Engineer: The target is a DUF6283 family protein from Actinomycetes, possibly just one domain of it. The binder is a 73-residue minibinder.
Target sequence: MDDQQIGPPVPRPCASCPYRRDAPSGVWHASEYAKLPRYDAETGLQPGGLFQCHQNDGADARRRICAGWAGCHDGDELLALRLAVFSGQISPETAQSVVNYRSPVPLFDSGAEAAIHGVRDIDIPDSAALRAIEKIRRVRGDISETA
Starting binder: QRKKEEFFAETAPYLLGLPLSERVLNLITRIFRERLKEHGIDSGLSREELKRKMKKHFERYGVLYDFFASFFR

In silico complex, binder last:
């Protein structure tokens, strides 16, 4: 049980985080970007599942809550956060870290805005996006497959 | 036993103030059924029966803690 808990967000969103205004477009699969606007809805209409970090940089093997997600959305209004505490997926302390999280880098104002940016270059990723994809593939297998 | 009670004391308040629409009730019911299964508890209730009892309990008492706790005695 405890070794299955999801960790709190890292202090700084990863360079490829879809919520960062400076993230390359087209790094992630379209289905990942489609999730982001759903968290803009009223709490009761939001997805019930946490949005997890798609890239771990460093020695922490634990899955972690996406820092951009924590910084972009109001943690007090996130359905997924409350359900995750109830299910035991995260501790109350981890939930509070999301509520209190503040990003050191500029984020989009909404999941919808982030998603619009993310899908812009999904068919023709530029060199920055391709570098991000390659870095992510070294640590994960669930990134964008650009056709 | 004591960990079960501590779990509910720490986590049940995070459901306070949620809009208990049919969708949210479905999500809570699914999670609760999984928690019962993890602890080896067979409630004897279908998903719909559990949801209905949960909704009725909430309508009467305004909270769900005692409802959830009753399955872990």
């Amino acid at each position: 049980m405890d070794d299955q808990q999801i960790g709190p967000p890292v202090p700084r969103p990863c360079a490829s985080c879809p919520y960062r205004r400076d993230a390359p477009s087209g790094v992630w699969h379209a289905s990942e970007y489609a999730k982001l606007p759903r968290y803009d809805a009223e709490t009761g209409l939001q997805p019930g599942g946490l949005f997890q970090c798609h890239q771990n940089d460093g020695a922490d093997a634990r899955r972690r809550i996406c820092a951009g997600w924590a910084g972009c959305h109001d943690g007090d209004e996130l359905l997924a956060l409350r359900l995750a505490v109830f299910s035991g997926q995260i501790s109350p302390e981890t939930a509070q870290s999301v509520v209190n999280y503040r990003s050191p880098v500029p984020l989009f104002d909404s999941g919808a805005e982030a998603a619009i940016h993310g899908v812009r270059d999904i068919d023709i990723p530029d060199s920055a996006a391709l570098r991000a994809i390659e870095k992510i593939r070294r640590v994960r297998g669930d990134i964008s497959e650009t056709a | 036993q004591r960990k079960k009670e501590e779990f509910f004391a720490e986590t049940a308040p995070y459901l306070l103030g949620l809009p208990l629409s049919e969708r949210v009730l479905n999500l809570i019911t699914r999670i609760f059924r999984e928690r019962l299964k993890e602890h080896g508890i067979d409630s004897g209730l279908s998903r719909e029966e559990l949801k209905r009892k949960m909704k009725k309990h909430f309508e009467r008492y305004g909270v769900l803690y005692d409802f959830f706790a009753s399955f872990f005695r």
What does the site look like?

Analyst: Mostly a greasy helical surface. Target residues Leu79, Leu83, Val85, Phe86, Pro92 and Ala95 supply the grease, with positively charged Arg82 among them. Beside it, the stretch from Thr43 to Gly48 offers exposed backbone. In the starting model, the binder's helices 1 and 2 cover most of this, and Phe68 on helix 4 also reaches Phe86. Every structure and every binding outcome here is computed, not measured, so real binding remains unknown. Each round edits the parent, the best design so far, and an edit is kept only if predicted binding improves.

Engineer: Real talk, is tyrosine in place of Phe8, together with threonine in place of Arg23, bad news for binding?

Analyst: Yes, predicted binding suffers badly, and the parent stays. Phe8, on helix 1, rests against the target's Phe86. Arg23, on helix 2, hydrogen-bonds through its side chain to the backbone of Gly44 and Gln46, despite sitting near the target's like-charged Arg38. The model can't place the variant reliably, so its new contacts are unreadable. Threonine is probably too short to replace arginine's reach, but the two edits can't be separated.

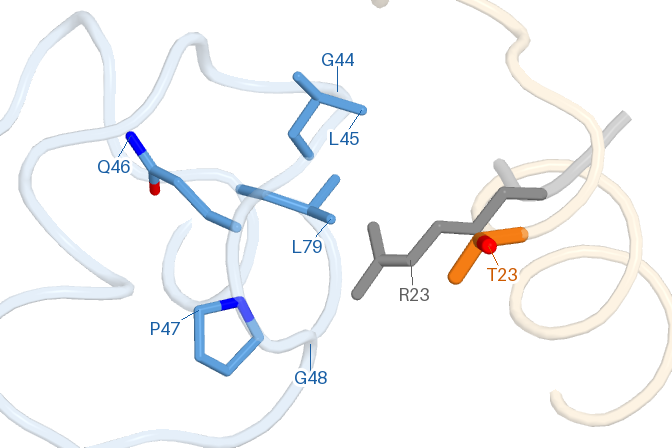
Threonine in place of Arg23, near target residues Gly44 to Gly48 and Leu79; old side chain gray, new one orange, target residues blue. These views use one predicted model apiece and draw its polar contacts as dashes; the text follows the consensus of the predictions, so the two can differ.

Engineer: If you tried leucine in place of Ile31 and valine in place of Arg35, what outcome for binding would you anticipate?

Analyst: A steep predicted decline, so the parent is unchanged. Ile31, mid-helix 2, nestles among the target's Leu83, Phe86 and Ser87. Arg35, further along, hydrogen-bonds to the backbone of Ser87. Again the variant has no trustworthy placement. Valine can't make arginine's side-chain hydrogen bond, which may contribute, but Leu31 could equally be at fault.

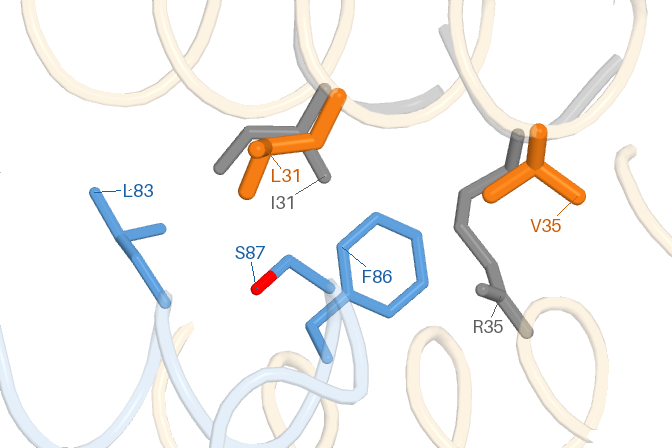
Leucine in place of Ile31 and valine in place of Arg35, laid onto the earlier design's pose, with target Leu83, Phe86 and Ser87.

Engineer: With glutamine in place of Leu27, does the binder become less sticky toward the target?

Analyst: Yes, less sticky by prediction, and the parent holds. Leu27, on helix 2, sits against the target's Leu83. Gln27 still touches it, and neighboring Val24 even picks up Leu79. The likely problem is polarity: an amide is a poorer partner for leucine than another greasy side chain.

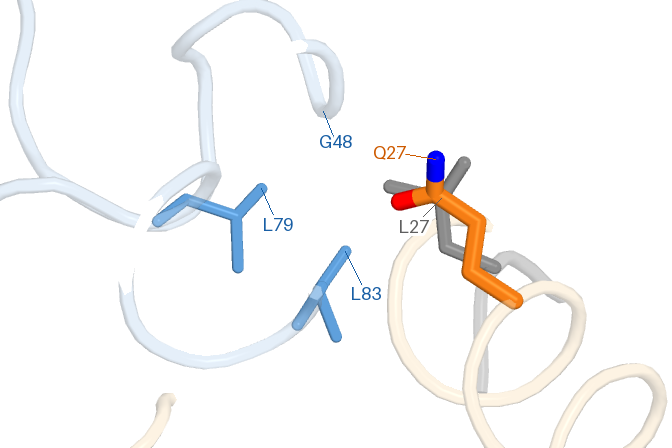
Glutamine in place of Leu27, with target Gly48, Leu79 and Leu83.

Engineer: Real talk, is histidine in place of Tyr14, plus alanine in place of Arg23, bad news for binding?

Analyst: Yes, very bad news in the predictions, and neither edit is kept. Tyr14, on helix 1, lies over the target's Arg82, Val85 and Pro92, while Arg23 holds the Gly44 and Gln46 backbone. The variant's pose is too uncertain to read. Alanine has no polar group to replace arginine's hydrogen bonds, a plausible part of the loss, though His14 may share the blame.

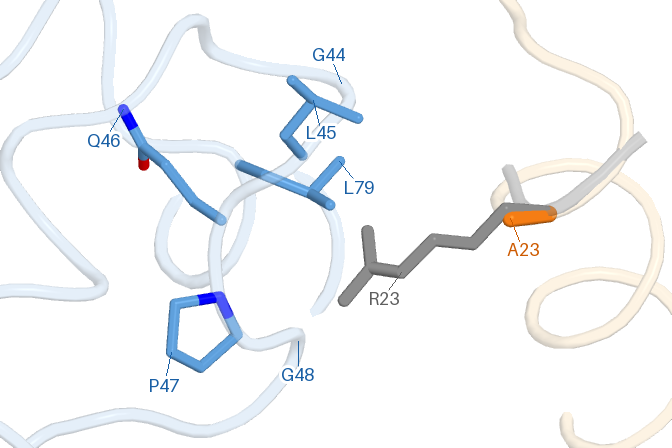
Alanine in place of Arg23, laid onto the earlier design's pose, with target Gly44 to Gly48 and Leu79.

Engineer: If you tried methionine in place of Leu18, what would you anticipate?

Analyst: A predicted decline; the parent stays. Leu18, in the loop between helices 1 and 2, leans on the target's Leu79 and Arg82, and Met18 touches the same pair. The contacts therefore don't explain the drop, even though both side chains are greasy.

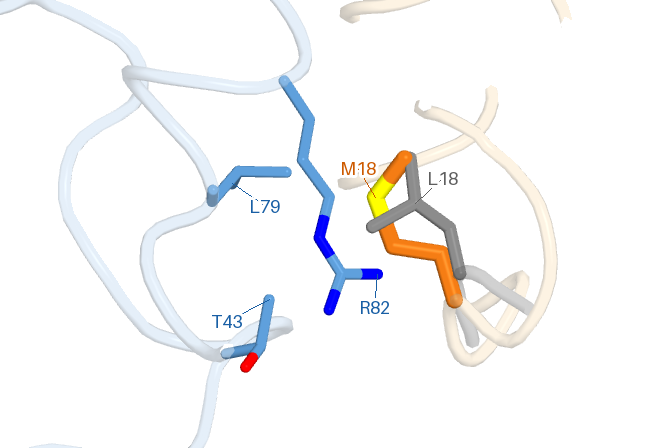
Methionine in place of Leu18, with target Thr43, Leu79 and Arg82.

Engineer: And methionine in place of Ile31, on its own: does the binder become less sticky?

Analyst: Yes, far less sticky in the predictions, so Ile31 remains in the parent. Its contacts with the target's Leu83, Phe86 and Ser87 give way to a pose the model can't settle. As a single edit, this points at position 31 itself. Methionine is greasy too, so the spot may depend on isoleucine's branched shape.

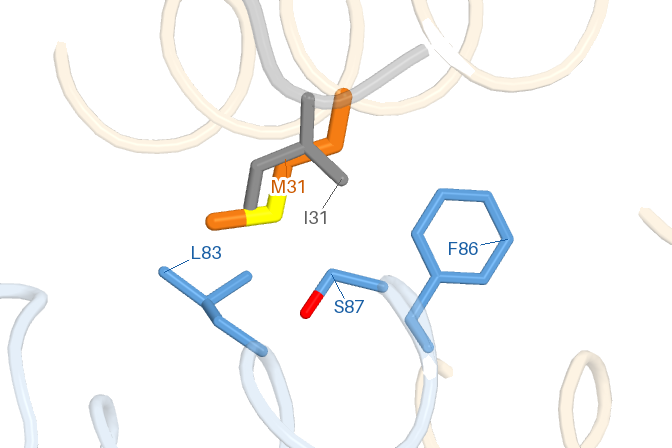
Methionine in place of Ile31, with target Leu83, Phe86 and Ser87.

Engineer: Real talk, is lysine in place of Arg23, with glutamate in place of Arg35, bad news for binding?

Analyst: Yes, the predicted loss is large, and the parent is untouched. Both arginines hydrogen-bond to target backbone, Arg23 at Gly44 and Gln46, Arg35 at Ser87. With the variant's placement unreliable, neither replacement can be seen doing that job. Lysine keeps the positive charge but has fewer hydrogen-bonding groups, while Glu35 reverses the charge, so either could matter.

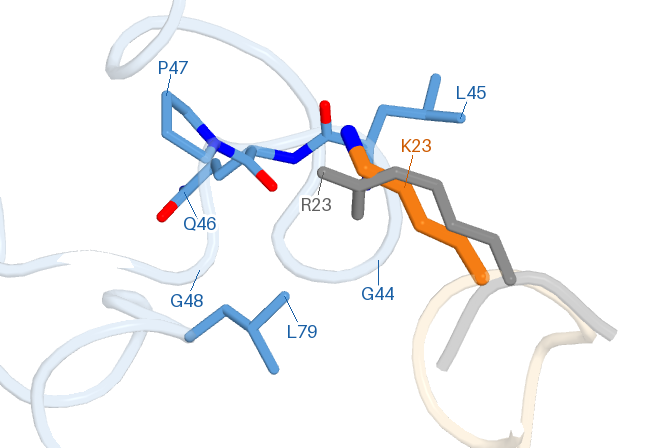
Lysine in place of Arg23, laid onto the earlier design's pose, with target Gly44 to Gly48 and Leu79.

Engineer: If you tried glutamate in place of Leu16, what would you anticipate?

Analyst: A predicted improvement, so Glu16 joins the parent. Position 16 begins the loop after helix 1, and its backbone hydrogen-bonds to the target's Arg82 both before and after. The side chain has no close target neighbor, so contacts don't account for the gain. Perhaps a charged side chain simply suits an exposed loop better than a greasy one.

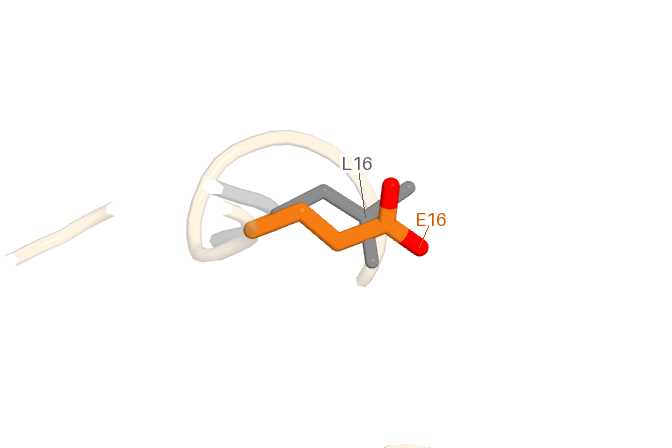
Glutamate in place of Leu16; no target residue is close enough to be drawn.

Engineer: With proline in place of Glu16 and leucine in place of Phe68, does the binder become less sticky?

Analyst: Yes, much less sticky by prediction, and Glu16 and Phe68 both stay. Pro16 loses the backbone hydrogen bond and only grazes the target's Arg82, a likely cost. Leu68, on helix 4, still rests on the target's Phe86 but without an aromatic ring, so it may add to the damage.

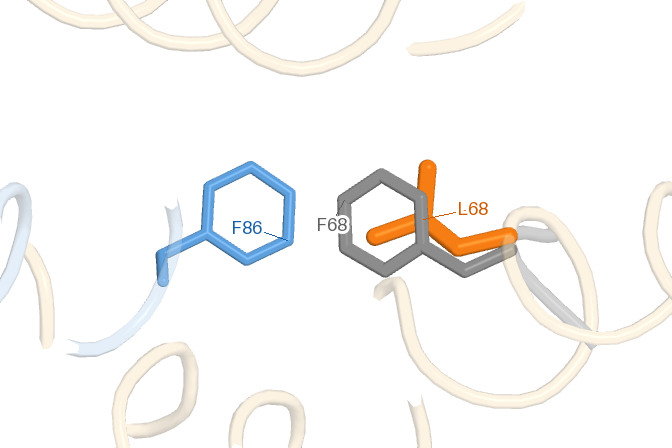
Leucine in place of Phe68, with target Phe86.

Engineer: Real talk, is isoleucine in place of Glu16, plus threonine in place of Ile28, bad news for binding?

Analyst: Yes, predicted binding falls sharply, and the parent stands. Ile16 also loses the backbone hydrogen bond to the target's Arg82. On helix 2, Ile28 had only faint contact with Leu83 and Phe86, and Thr28 sits more firmly on Phe86. Elsewhere, Tyr14 gains Ala95, while Thr11 loses Val85 and Leu18 loses Leu79. The lost contacts plausibly outweigh the gains, but the edits aren't separable.

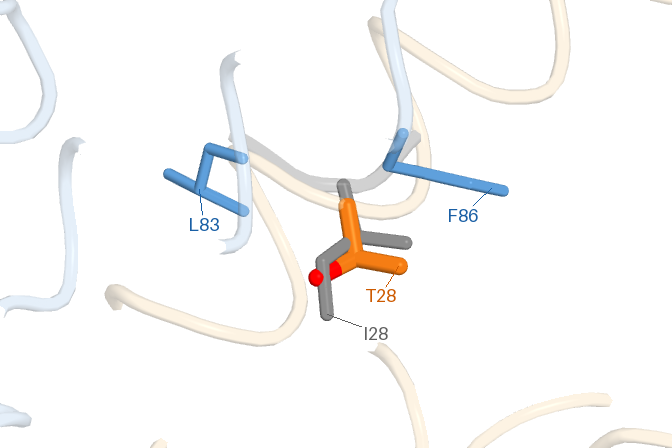
Threonine in place of Ile28, with target Leu83 and Phe86.

Engineer: If you tried tryptophan in place of Tyr14 and phenylalanine in place of His39, what would you anticipate?

Analyst: A predicted improvement, and both edits enter the parent. Tyr14 was lying on the target's Arg82 and Val85. Trp14 covers Val85, Pro92, Ala95 and Val99, where its larger aromatic surface probably suits the grease. Position 39, on helix 2, has no steady target contact either way, though Phe39's share can't be ruled out.

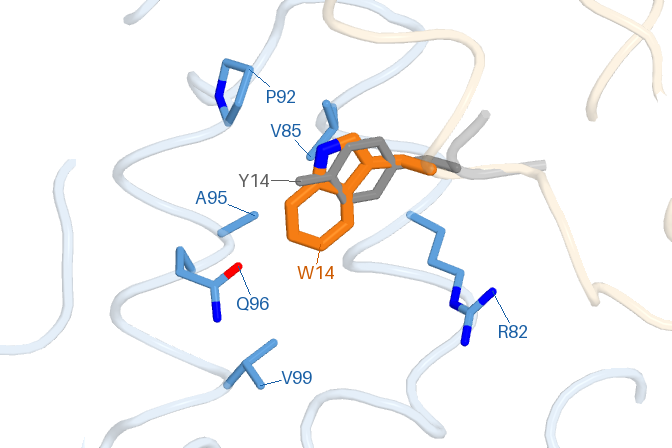
Tryptophan in place of Tyr14, with target Arg82, Val85, Pro92, Ala95, Gln96 and Val99.

Engineer: With isoleucine in place of Arg35, does the binder become less sticky?

Analyst: No, about equally sticky in the predictions, so the parent keeps Arg35. The arginine's hydrogen bond and packing at the target's Ser87 disappear, and Ile35 settles on Phe86 instead. A greasy contact seems to make up for a polar one here.

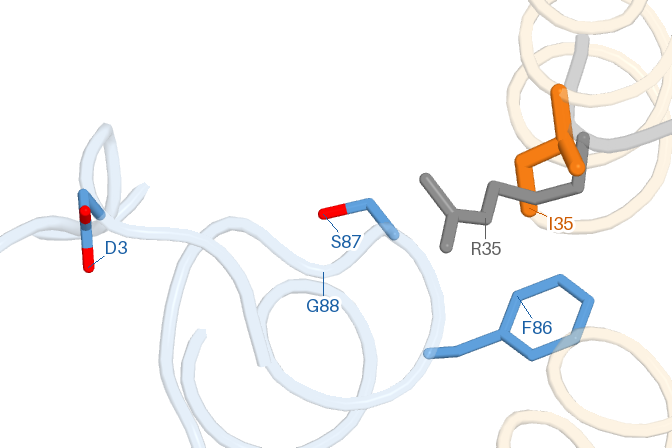
Isoleucine in place of Arg35, with target Asp3, Phe86, Ser87 and Gly88.

Engineer: Real talk, is glutamate in place of Arg23, with threonine in place of Ile28, bad news for binding?

Analyst: Yes, a large predicted loss, and the parent stays. Arg23 still hydrogen-bonds to the backbone of the target's Gly44 and Gln46, and Ile28 has its faint touch on Leu83 and Phe86. The variant can't be placed with confidence. Glutamate is shorter and oppositely charged, so it may not stand in for arginine, but Thr28 confuses the reading.

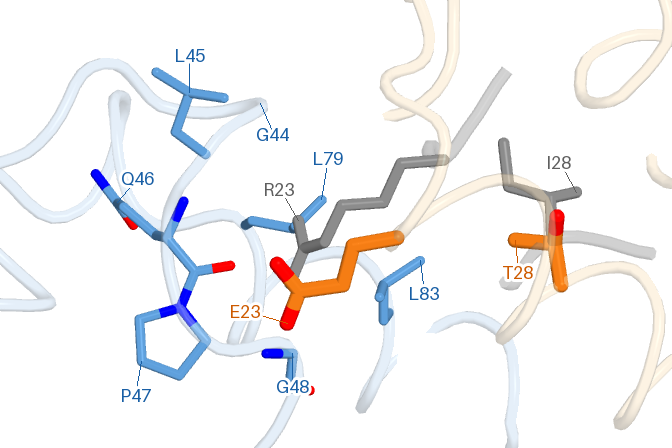
Glutamate in place of Arg23 and threonine in place of Ile28, laid onto the earlier design's pose, with target Gly44 to Gly48, Leu79 and Leu83.

Engineer: If you tried threonine in place of Ile28 and leucine in place of Phe68, what would you anticipate?

Analyst: A predicted decline, with neither edit kept. The listed contacts hardly move: Thr28 still brushes the target's Leu83 and Phe86, and Leu68 still lies on Phe86. Both new side chains are smaller, which may weaken the greasy contact, but the pair can't be split.

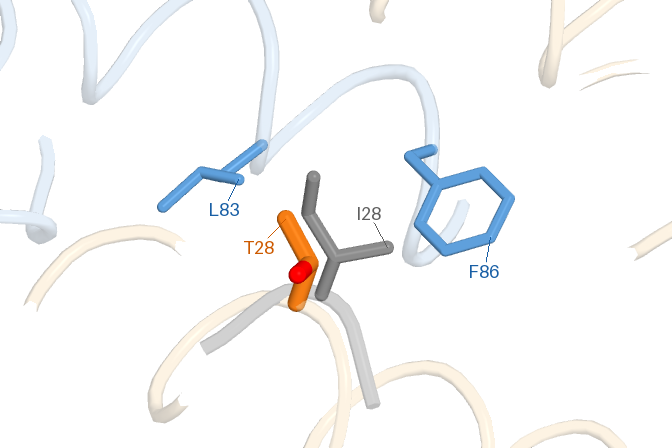
Threonine in place of Ile28, with target Leu83 and Phe86.

Engineer: With glutamine in place of Thr11 and methionine in place of Leu20, does the binder become less sticky?

Analyst: No, stickier by prediction, and both edits join the parent. On helix 1, Thr11 touched the target's Val85 and Phe86; Gln11 keeps only Val85. Around it, Ala12 and Ile28 now rest on Phe86, and Trp14's backbone hydrogen-bonds to Arg82, while Arg35 loses its bond to Ser87. Position 20, in the loop, has no steady target contact. The gain may come from this resettling, but neither edit can claim it.

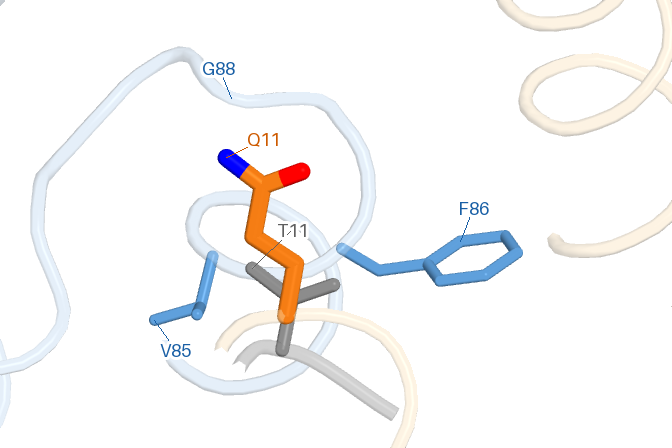
Glutamine in place of Thr11, with target Val85, Phe86 and Gly88.

Engineer: Real talk, is alanine in place of Glu6, plus aspartate in place of Glu22, bad news for binding?

Analyst: No, it's neutral news: predicted binding is about the same, so the parent stays. Neither position, on helix 1 or helix 2, has steady target contact before or after, which fits the small effect.

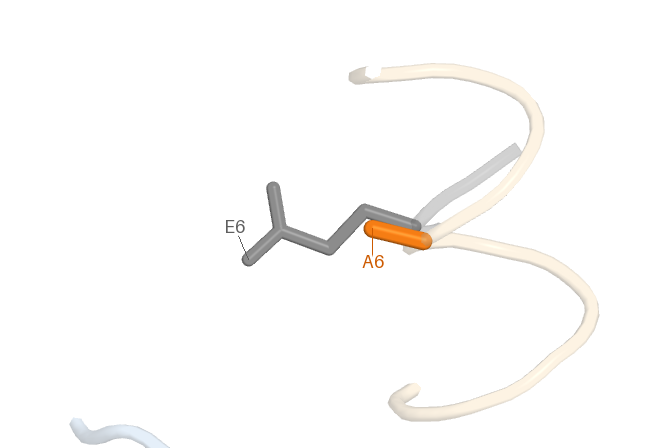
Alanine in place of Glu6; no target residue is close enough to be drawn.

Engineer: So which design finishes best?

Analyst: The parent carrying Gln11, Trp14, Glu16, Met20 and Phe39. It is predicted to bind far better than the start, with a confidently modelled interface.
Final binder: QRKKEEFFAEQAPWLEGLPMSERVLNLITRIFRERLKEFGIDSGLSREELKRKMKKHFERYGVLYDFFASFFR

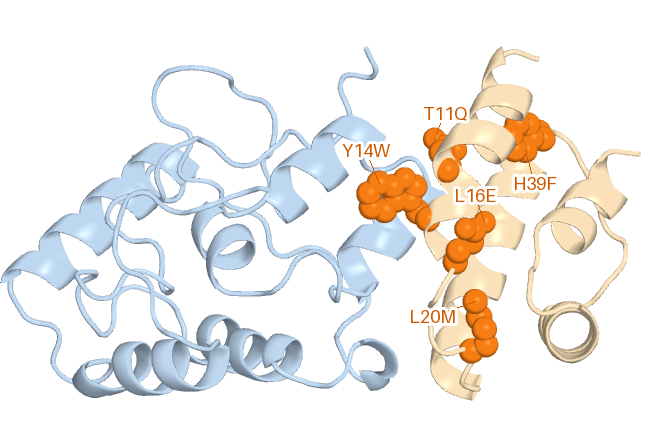
The whole final complex, target pale blue and binder pale orange, with side chains that differ from the start as orange spheres.

Engineer: What does this target want from a binder?

Analyst: The predictions favor a greasy face on helices 1 and 2, fitted to the target's Leu83, Val85 and Phe86. Keep isoleucine at 31, where methionine alone is very costly, and leucine at 27 and 18, where glutamine and methionine, respectively, cost less but still hurt. A broad aromatic at 14 looks favorable, though tryptophan arrived alongside Phe39. Phe68 and Ile28 are best left alone, since their replacements never helped, though they were only tried in combinations.

Polar groups belong where target backbone is exposed. Arg23 suits Gly44 and Gln46, and all four replacements coincided with large losses, each alongside another edit. Position 35 is more forgiving: isoleucine alone is neutral. At 16, glutamate beats leucine, and the backbone hydrogen bond to Arg82 seems worth protecting; proline and isoleucine both lost it, again in paired edits. Avoid polar side chains against the target's leucines, and don't assume that one greasy side chain can replace another.